The target is a RelE/ParE family toxin from a type II toxin-antitoxin system of Labrys. The site is a mostly helical surface bordered by a strand, with hydrophobic side chains flanked by charged ones.

Target sequence: MTTRYEIFFRLNARSDLLSIYKHIAKAVAPKTAGSFVLGIEEFCRGLTQFPQRGIVRPGMRPGTRLAFYRRQVTISYFIDEENKRIVILEILGKGRDFEAALGIKNKNG

The binder is a 113-residue nanobody, with this starting sequence: EVQLVESGGGVVQPGGSLRLSCVASRIDLSNSWMAWYRQTPGNQRDWLATIFDPDTAYYADSVKGRFTVSRDNAKNTVYLQMNSLRPEDTALYYCRDRLLSYWGQGTLVTVSS

All structures and binding outcomes here are computed, and none is measured. Numbering is sequential along each chain and follows no antibody scheme.

In the starting model, binder Trp33 (CDR1) and Phe52 (CDR2) together cover target Leu17, Leu18, Tyr21, Gly34, Val37 and Leu38. In CDR3, binder Leu99 rests against target Phe9, Arg14 and Leu17, and binder Arg98 pairs with target Glu41.

With T56P on the binder, predicted affinity roughly matches that of the starting design. Proline, like threonine, rests on target Pro30, so this CDR2 contact appears not to need a hydroxyl. The hydrogen bond from binder Asp53 to target Tyr21 is lost, and the swap is not kept.

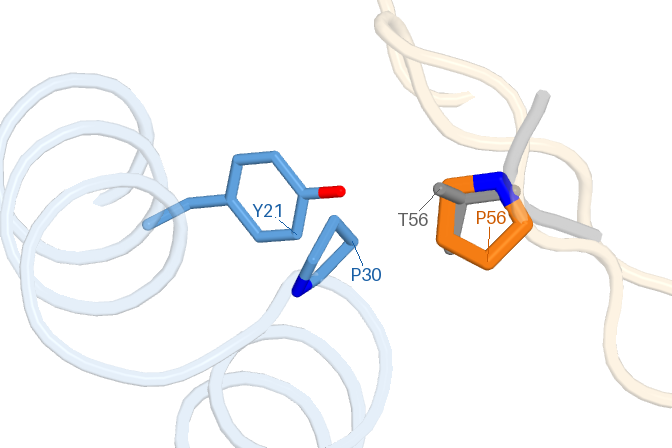
T56P beside target Tyr21 and Pro30, with the old side chain gray, the new one orange and target residues blue. In every panel, a dashed line is a polar contact in that particular model; only those that persist from model to model count as bonds in the text.

The predicted affinity of the F52K design, set against the start, comes out behind. Binder Phe52 lies on target Tyr21, Gly34, Val37 and Leu38, whereas the lysine design cannot be placed reliably. A charged group is probably costly to bury in this largely nonpolar patch.

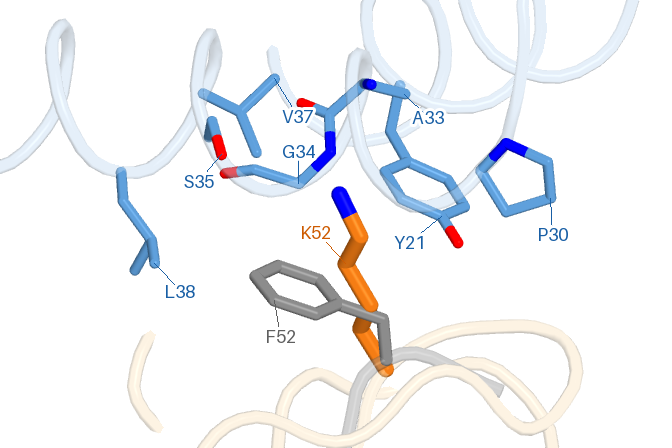
F52K overlaid on the earlier pose, with target Tyr21, Gly34, Val37 and Leu38.

For L100P, the computed binding verdict is unfavorable. Binder Leu100 leans on target Arg14, and with proline no dependable binding mode emerges. Proline removes a backbone NH and restricts the chain, which may distort CDR3.

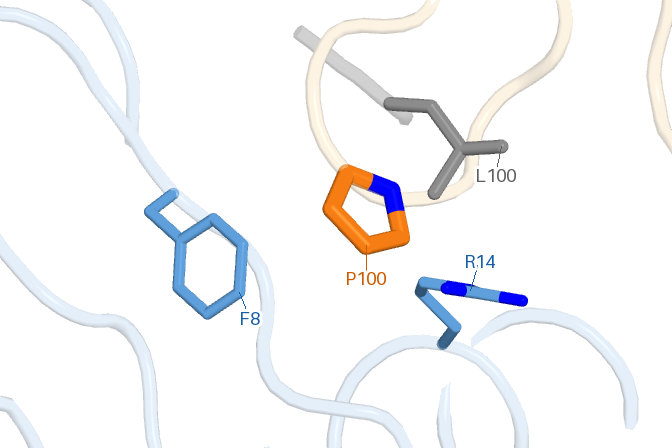
L100P overlaid on the earlier pose, with target Phe8 and Arg14.

Y58T yields a binder predicted to be about equivalent to the start, and is not kept. In CDR2, binder Tyr58 contacts target Lys31, Gly34 and Leu38 and hydrogen-bonds to the Lys31 backbone; threonine retains only Leu38. Target Arg14 gains a hydrogen bond with binder Ser32 and a salt bridge with binder Asp97, which may offset the loss.

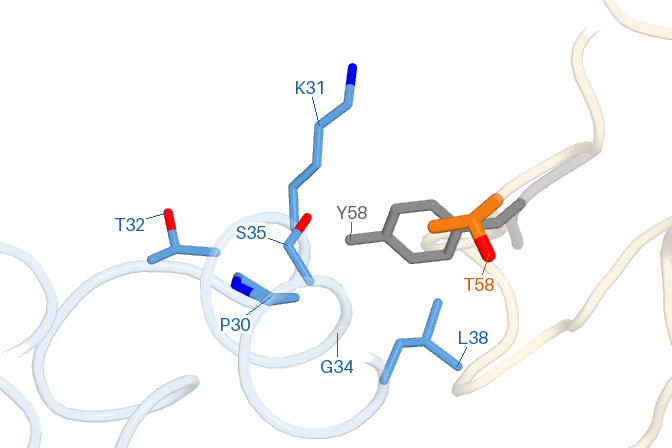
Y58T near target Lys31, Gly34 and Leu38.

One would expect the Y58S design to bind about as tightly as the start, which remains the best design so far. Serine makes no lasting target contact, but binder Ser32, Asp97 and the Asn31 backbone all engage target Arg14. The tyrosine ring thus seems replaceable.

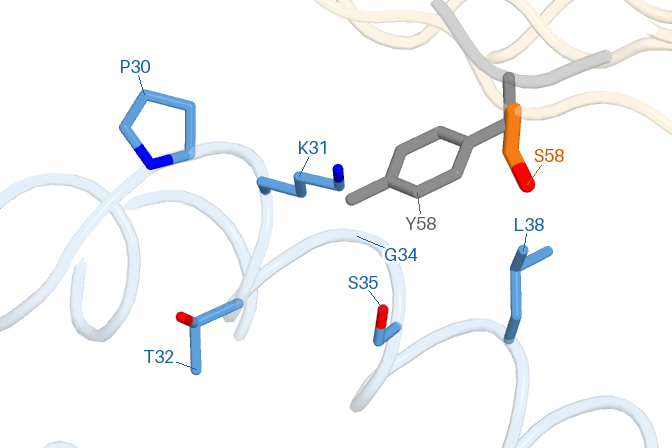
Y58S near target Lys31, Gly34 and Leu38.

L100T is modelled as affinity-preserving and is not carried forward. Threonine only grazes target Arg14, where leucine rested against it. This suggests that the earlier proline penalty arises from something other than lost leucine packing.

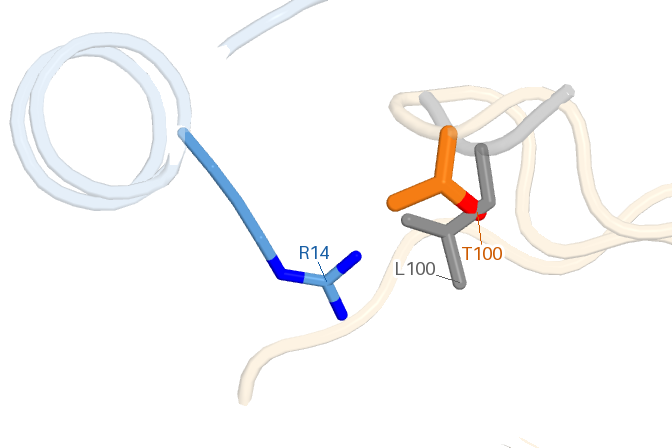
L100T beside target Arg14.

With S101G, predicted affinity decreases relative to the start. Binder Ser101, in CDR3, only brushes target Ile7 and Phe8, yet the glycine design has no well-defined placement. Such light contacts do not explain the result, though added loop flexibility might.

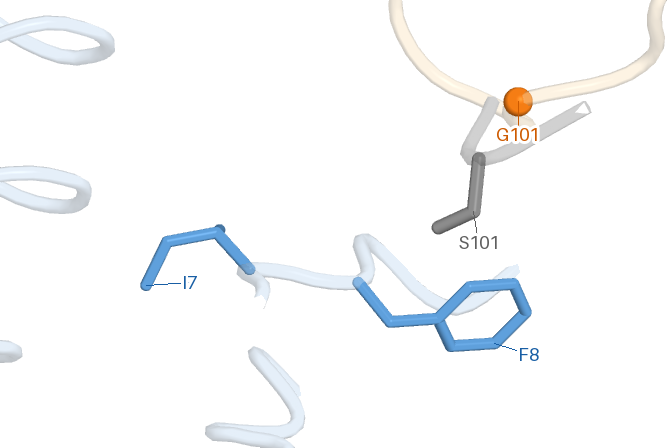
S101G beside target Ile7 and Phe8.

The computed affinity of the N31W design falls behind that of the start. Binder Asn31, in CDR1, sits just within reach of target Leu18 and Lys22, and with tryptophan the model of the complex becomes uncertain. There may be no suitable room for an indole here.

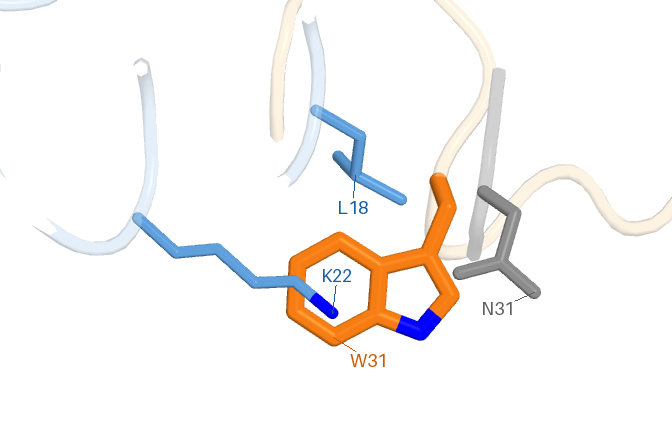
N31W overlaid on the earlier pose, with target Leu18 and Lys22.

For Y58L, the predicted verdict is strongly favorable, making this the best design so far. Leucine gives up the tyrosine's hydrogen bond and its contact with target Leu38, keeps target Lys31 and Gly34, and adds Ser35. Binder Phe52 loses its packing with target Val37, as does binder Leu100 with target Arg14.

Binder Asn31, Ser32 and Asp97 gain polar contacts to target Arg14, but they also do so in Y58S without net benefit. The likelier source of the gain is the fit of a medium-sized nonpolar side chain against the helix, where target Gly34 leaves room for a close approach.

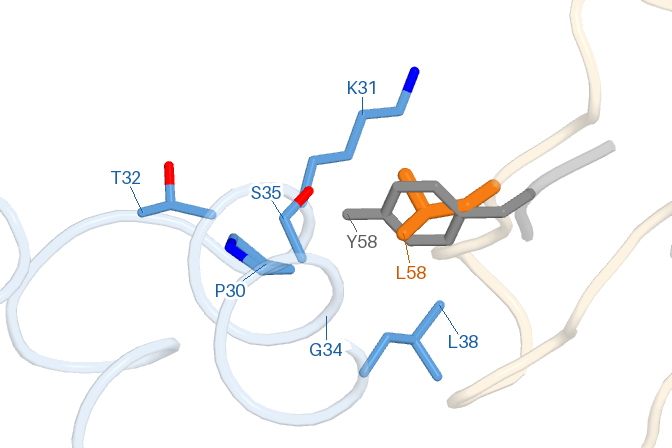
Y58L near target Lys31, Gly34, Ser35 and Leu38.

D53W, applied to the Y58L design, yields a much looser binder in the prediction. Binder Asp53, in CDR2, hydrogen-bonds to target Tyr21, while the tryptophan design finds no convincing position. Replacing a small acceptor with a bulky ring probably both removes that bond and crowds the interface.

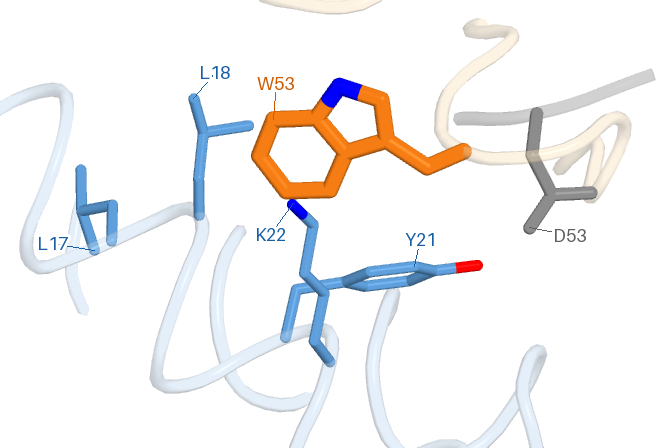
D53W overlaid on the earlier pose, with target Leu17, Leu18, Tyr21 and Lys22.

One would expect S101G, now on the Y58L background, to bind more weakly than the best design so far. The faint contact with target Ile7 disappears, as do the bonds from binder Asn31, Ser32 and Asp97 to target Arg14, although binder Phe52 and Leu100 recover their original packing. Glycine is disfavored on both backgrounds, consistent with a role for this position in holding the shape of CDR3.

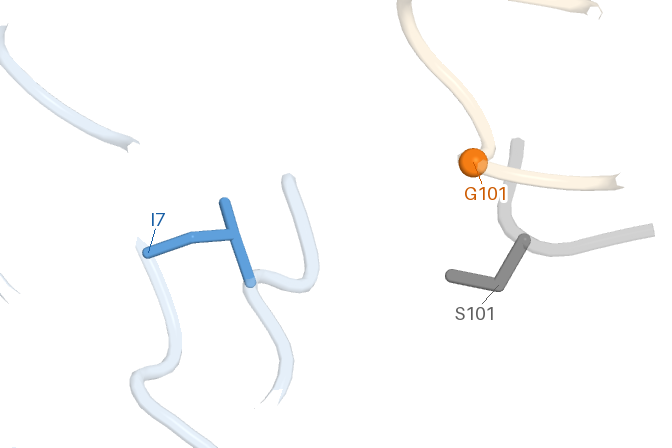
S101G beside target Ile7.

S101E is modelled as affinity-enhancing and is carried forward with Y58L. Where serine only skims target Ile7, glutamate lies against it and forms a salt bridge with target Arg45. An acid plausibly suits this region, since the starting model places that arginine near another positive charge, binder Arg96.

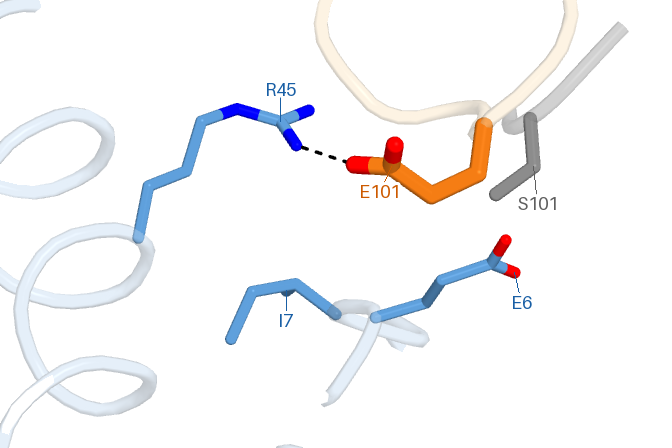
S101E with target Glu6, Ile7 and Arg45.

With T50V+D53G, predicted affinity drops sharply relative to the best design so far. Binder position 50, in CDR2, stays in marginal contact with target Leu38, while Gly53 cannot keep the hydrogen bond to target Tyr21. Binder Asn31 and Asp97 also release target Arg14, and binder Leu58 leaves target Lys31. The contacts point toward D53G, but neither swap is tested alone.

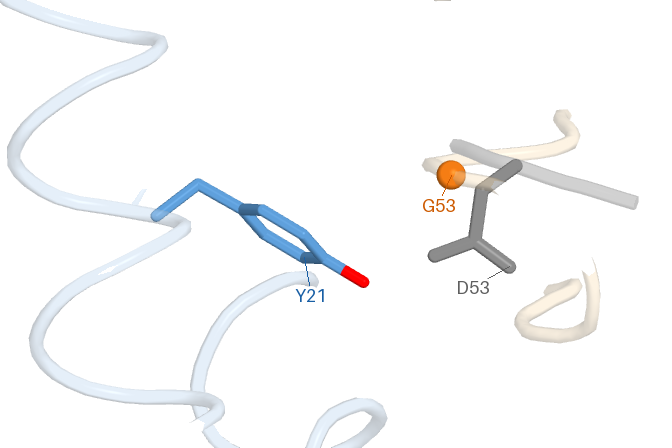
D53G beside target Tyr21.

The predicted affinity of the R98L+L100S design, set against the best design so far, comes out ahead, and both swaps are kept. Binder Leu98 forfeits the arginine's salt bridges to target Glu41 and Glu42, but lies against target Leu38 and Glu41 and retains the backbone hydrogen bond to target Arg45. Binder Ser100 adds its own backbone bond to that arginine, which leucine only grazed.

Elsewhere, binder Leu99 gains a backbone bond to target Arg14, and binder Asp53 and Leu58 settle against target Tyr21 and Leu38, respectively. Binder Asn31 loses its bond to target Arg14, and binder Glu101 its salt bridge. Closer packing and backbone bonding may outweigh the lost charge pairs, though the credit cannot be divided between the swaps.

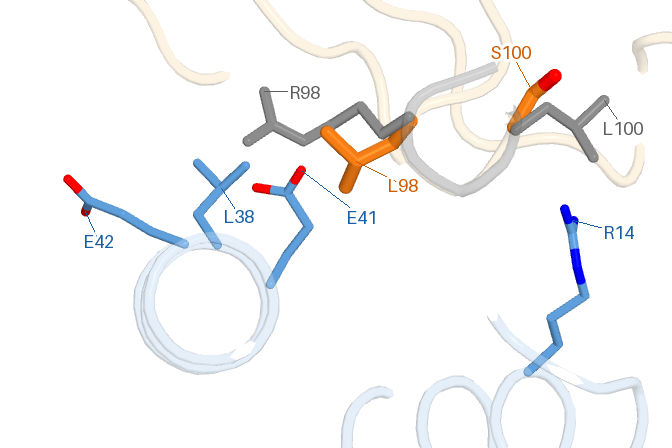
R98L+L100S with target Arg14, Leu38, Glu41 and Glu42.

For F52Y+L99H, the computed verdict is strongly unfavorable. Binder Phe52 covers the patch around target Val37, and binder Leu99 contacts target Phe9, Arg14 and Leu17; after the swaps, no reliable complex is obtained. Each brings a polar group to a largely hydrophobic contact, so both may contribute.

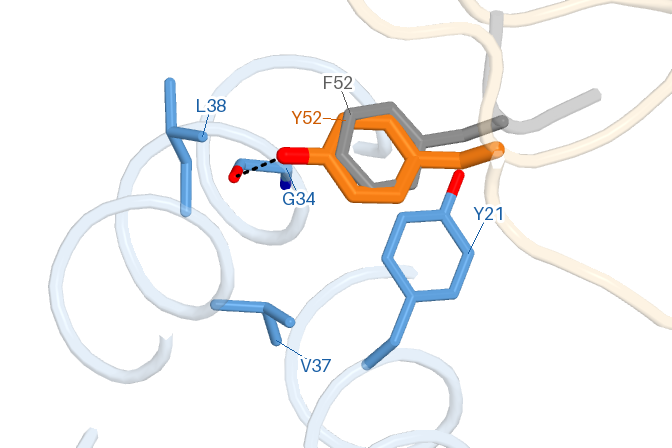
F52Y with target Tyr21, Gly34, Val37 and Leu38.

L58F+L98F yields a binder predicted to be far looser than the best design so far. The phenylalanines touch the same target residues as the leucines, but the backbone bonds from binder positions 98 and 100 to target Arg45 are gone. One or both rings may be too bulky to let CDR3 seat closely.

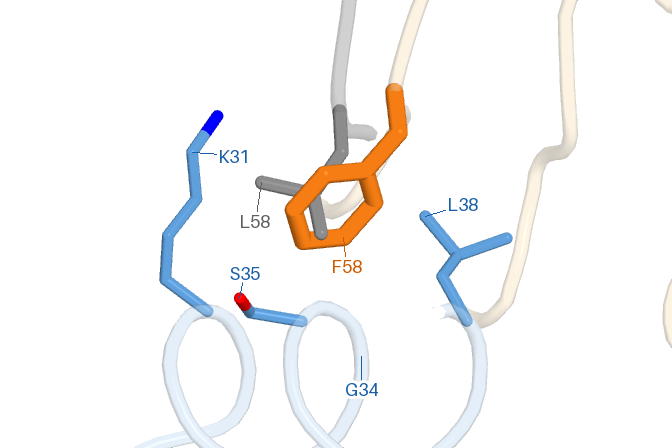
L58F with target Lys31, Gly34, Ser35 and Leu38.

One would expect F52Y alone to bind more weakly than the best design so far. Tyrosine keeps target Tyr21, Gly34 and Val37 and adds a hydrogen bond to the Gly34 backbone, but both it and binder Leu58 lose target Leu38. The new bond apparently does not repay the lost packing. The penalty is smaller than for F52Y+L99H, suggesting that histidine adds a cost of its own.

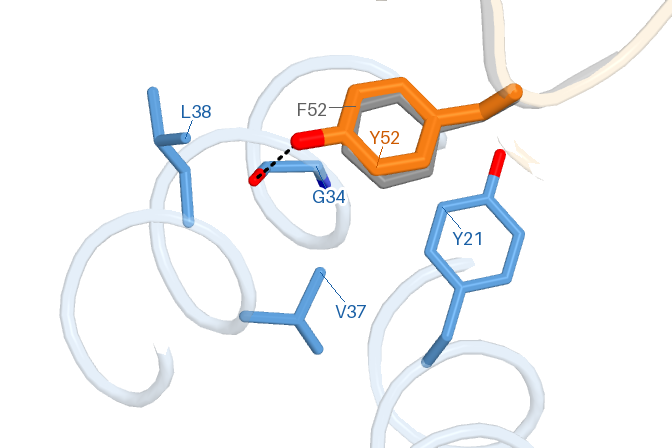
F52Y near target Tyr21, Gly34, Val37 and Leu38.

T50R+D53Q is modelled as strongly affinity-lowering. Before the swaps, binder Thr50 lightly touches target Leu38 and binder Asp53 bonds to and rests on target Tyr21; afterwards the binding geometry is uncertain. Arginine may crowd the interface and glutamine may be too long for the bond, but the effects are not separated.

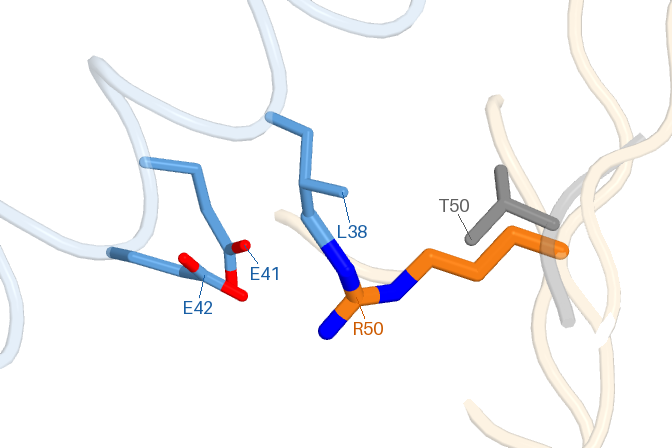
T50R with target Leu38, Glu41 and Glu42.

With F52L, predicted affinity decreases greatly relative to the best design so far. The phenyl ring spans target Tyr21, Gly34, Val37 and Leu38, whereas the leucine design has no trustworthy placement. Hydrophobicity alone seems insufficient, and the broad, flat ring probably matters.

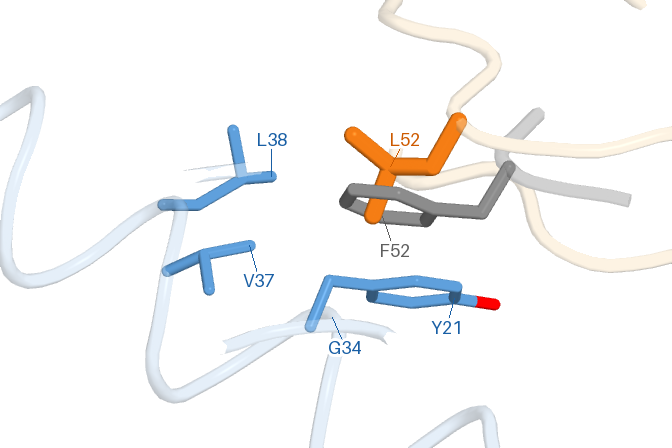
F52L with target Tyr21, Gly34, Val37 and Leu38.

The best design overall is Y58L+R98L+L100S+S101E, which has a confidently modelled interface and is predicted to bind far better than the start.

Its sequence is: EVQLVESGGGVVQPGGSLRLSCVASRIDLSNSWMAWYRQTPGNQRDWLATIFDPDTALYADSVKGRFTVSRDNAKNTVYLQMNSLRPEDTALYYCRDLLSEYWGQGTLVTVSS

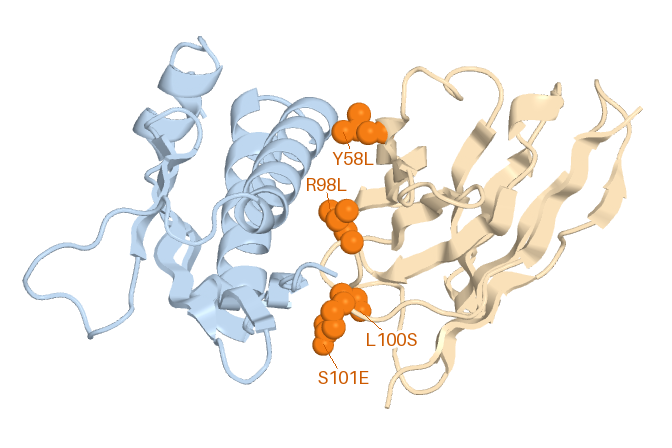
The whole final complex, with the target pale blue, the binder pale orange and side chains that differ from the start as orange spheres.

Against this target, the predictions favor a closely fitted hydrophobic center. Binder Phe52 is preferred over lysine, tyrosine and leucine, and binder Leu58 over tyrosine, threonine and serine. Binder Trp33, framework Trp47 and Leu99 complete this surface, although the tryptophans are never varied. Beside it, the predictions favor a small acceptor, binder Asp53, facing target Tyr21.

In CDR3, the favored arrangement pairs binder Leu98 with Ser100, offers backbone hydrogen bonds to target Arg14 and Arg45, and places binder Asp97 in a salt bridge with target Arg14. Glutamate is favored at binder position 101, though in the final model it rests on target Phe8 without its earlier salt bridge. The predictions disfavor tryptophan at binder positions 31 and 53, proline at 100, glycine at 101 and phenylalanines at 58 and 98 together, and they caution against trading central packing for an extra polar group.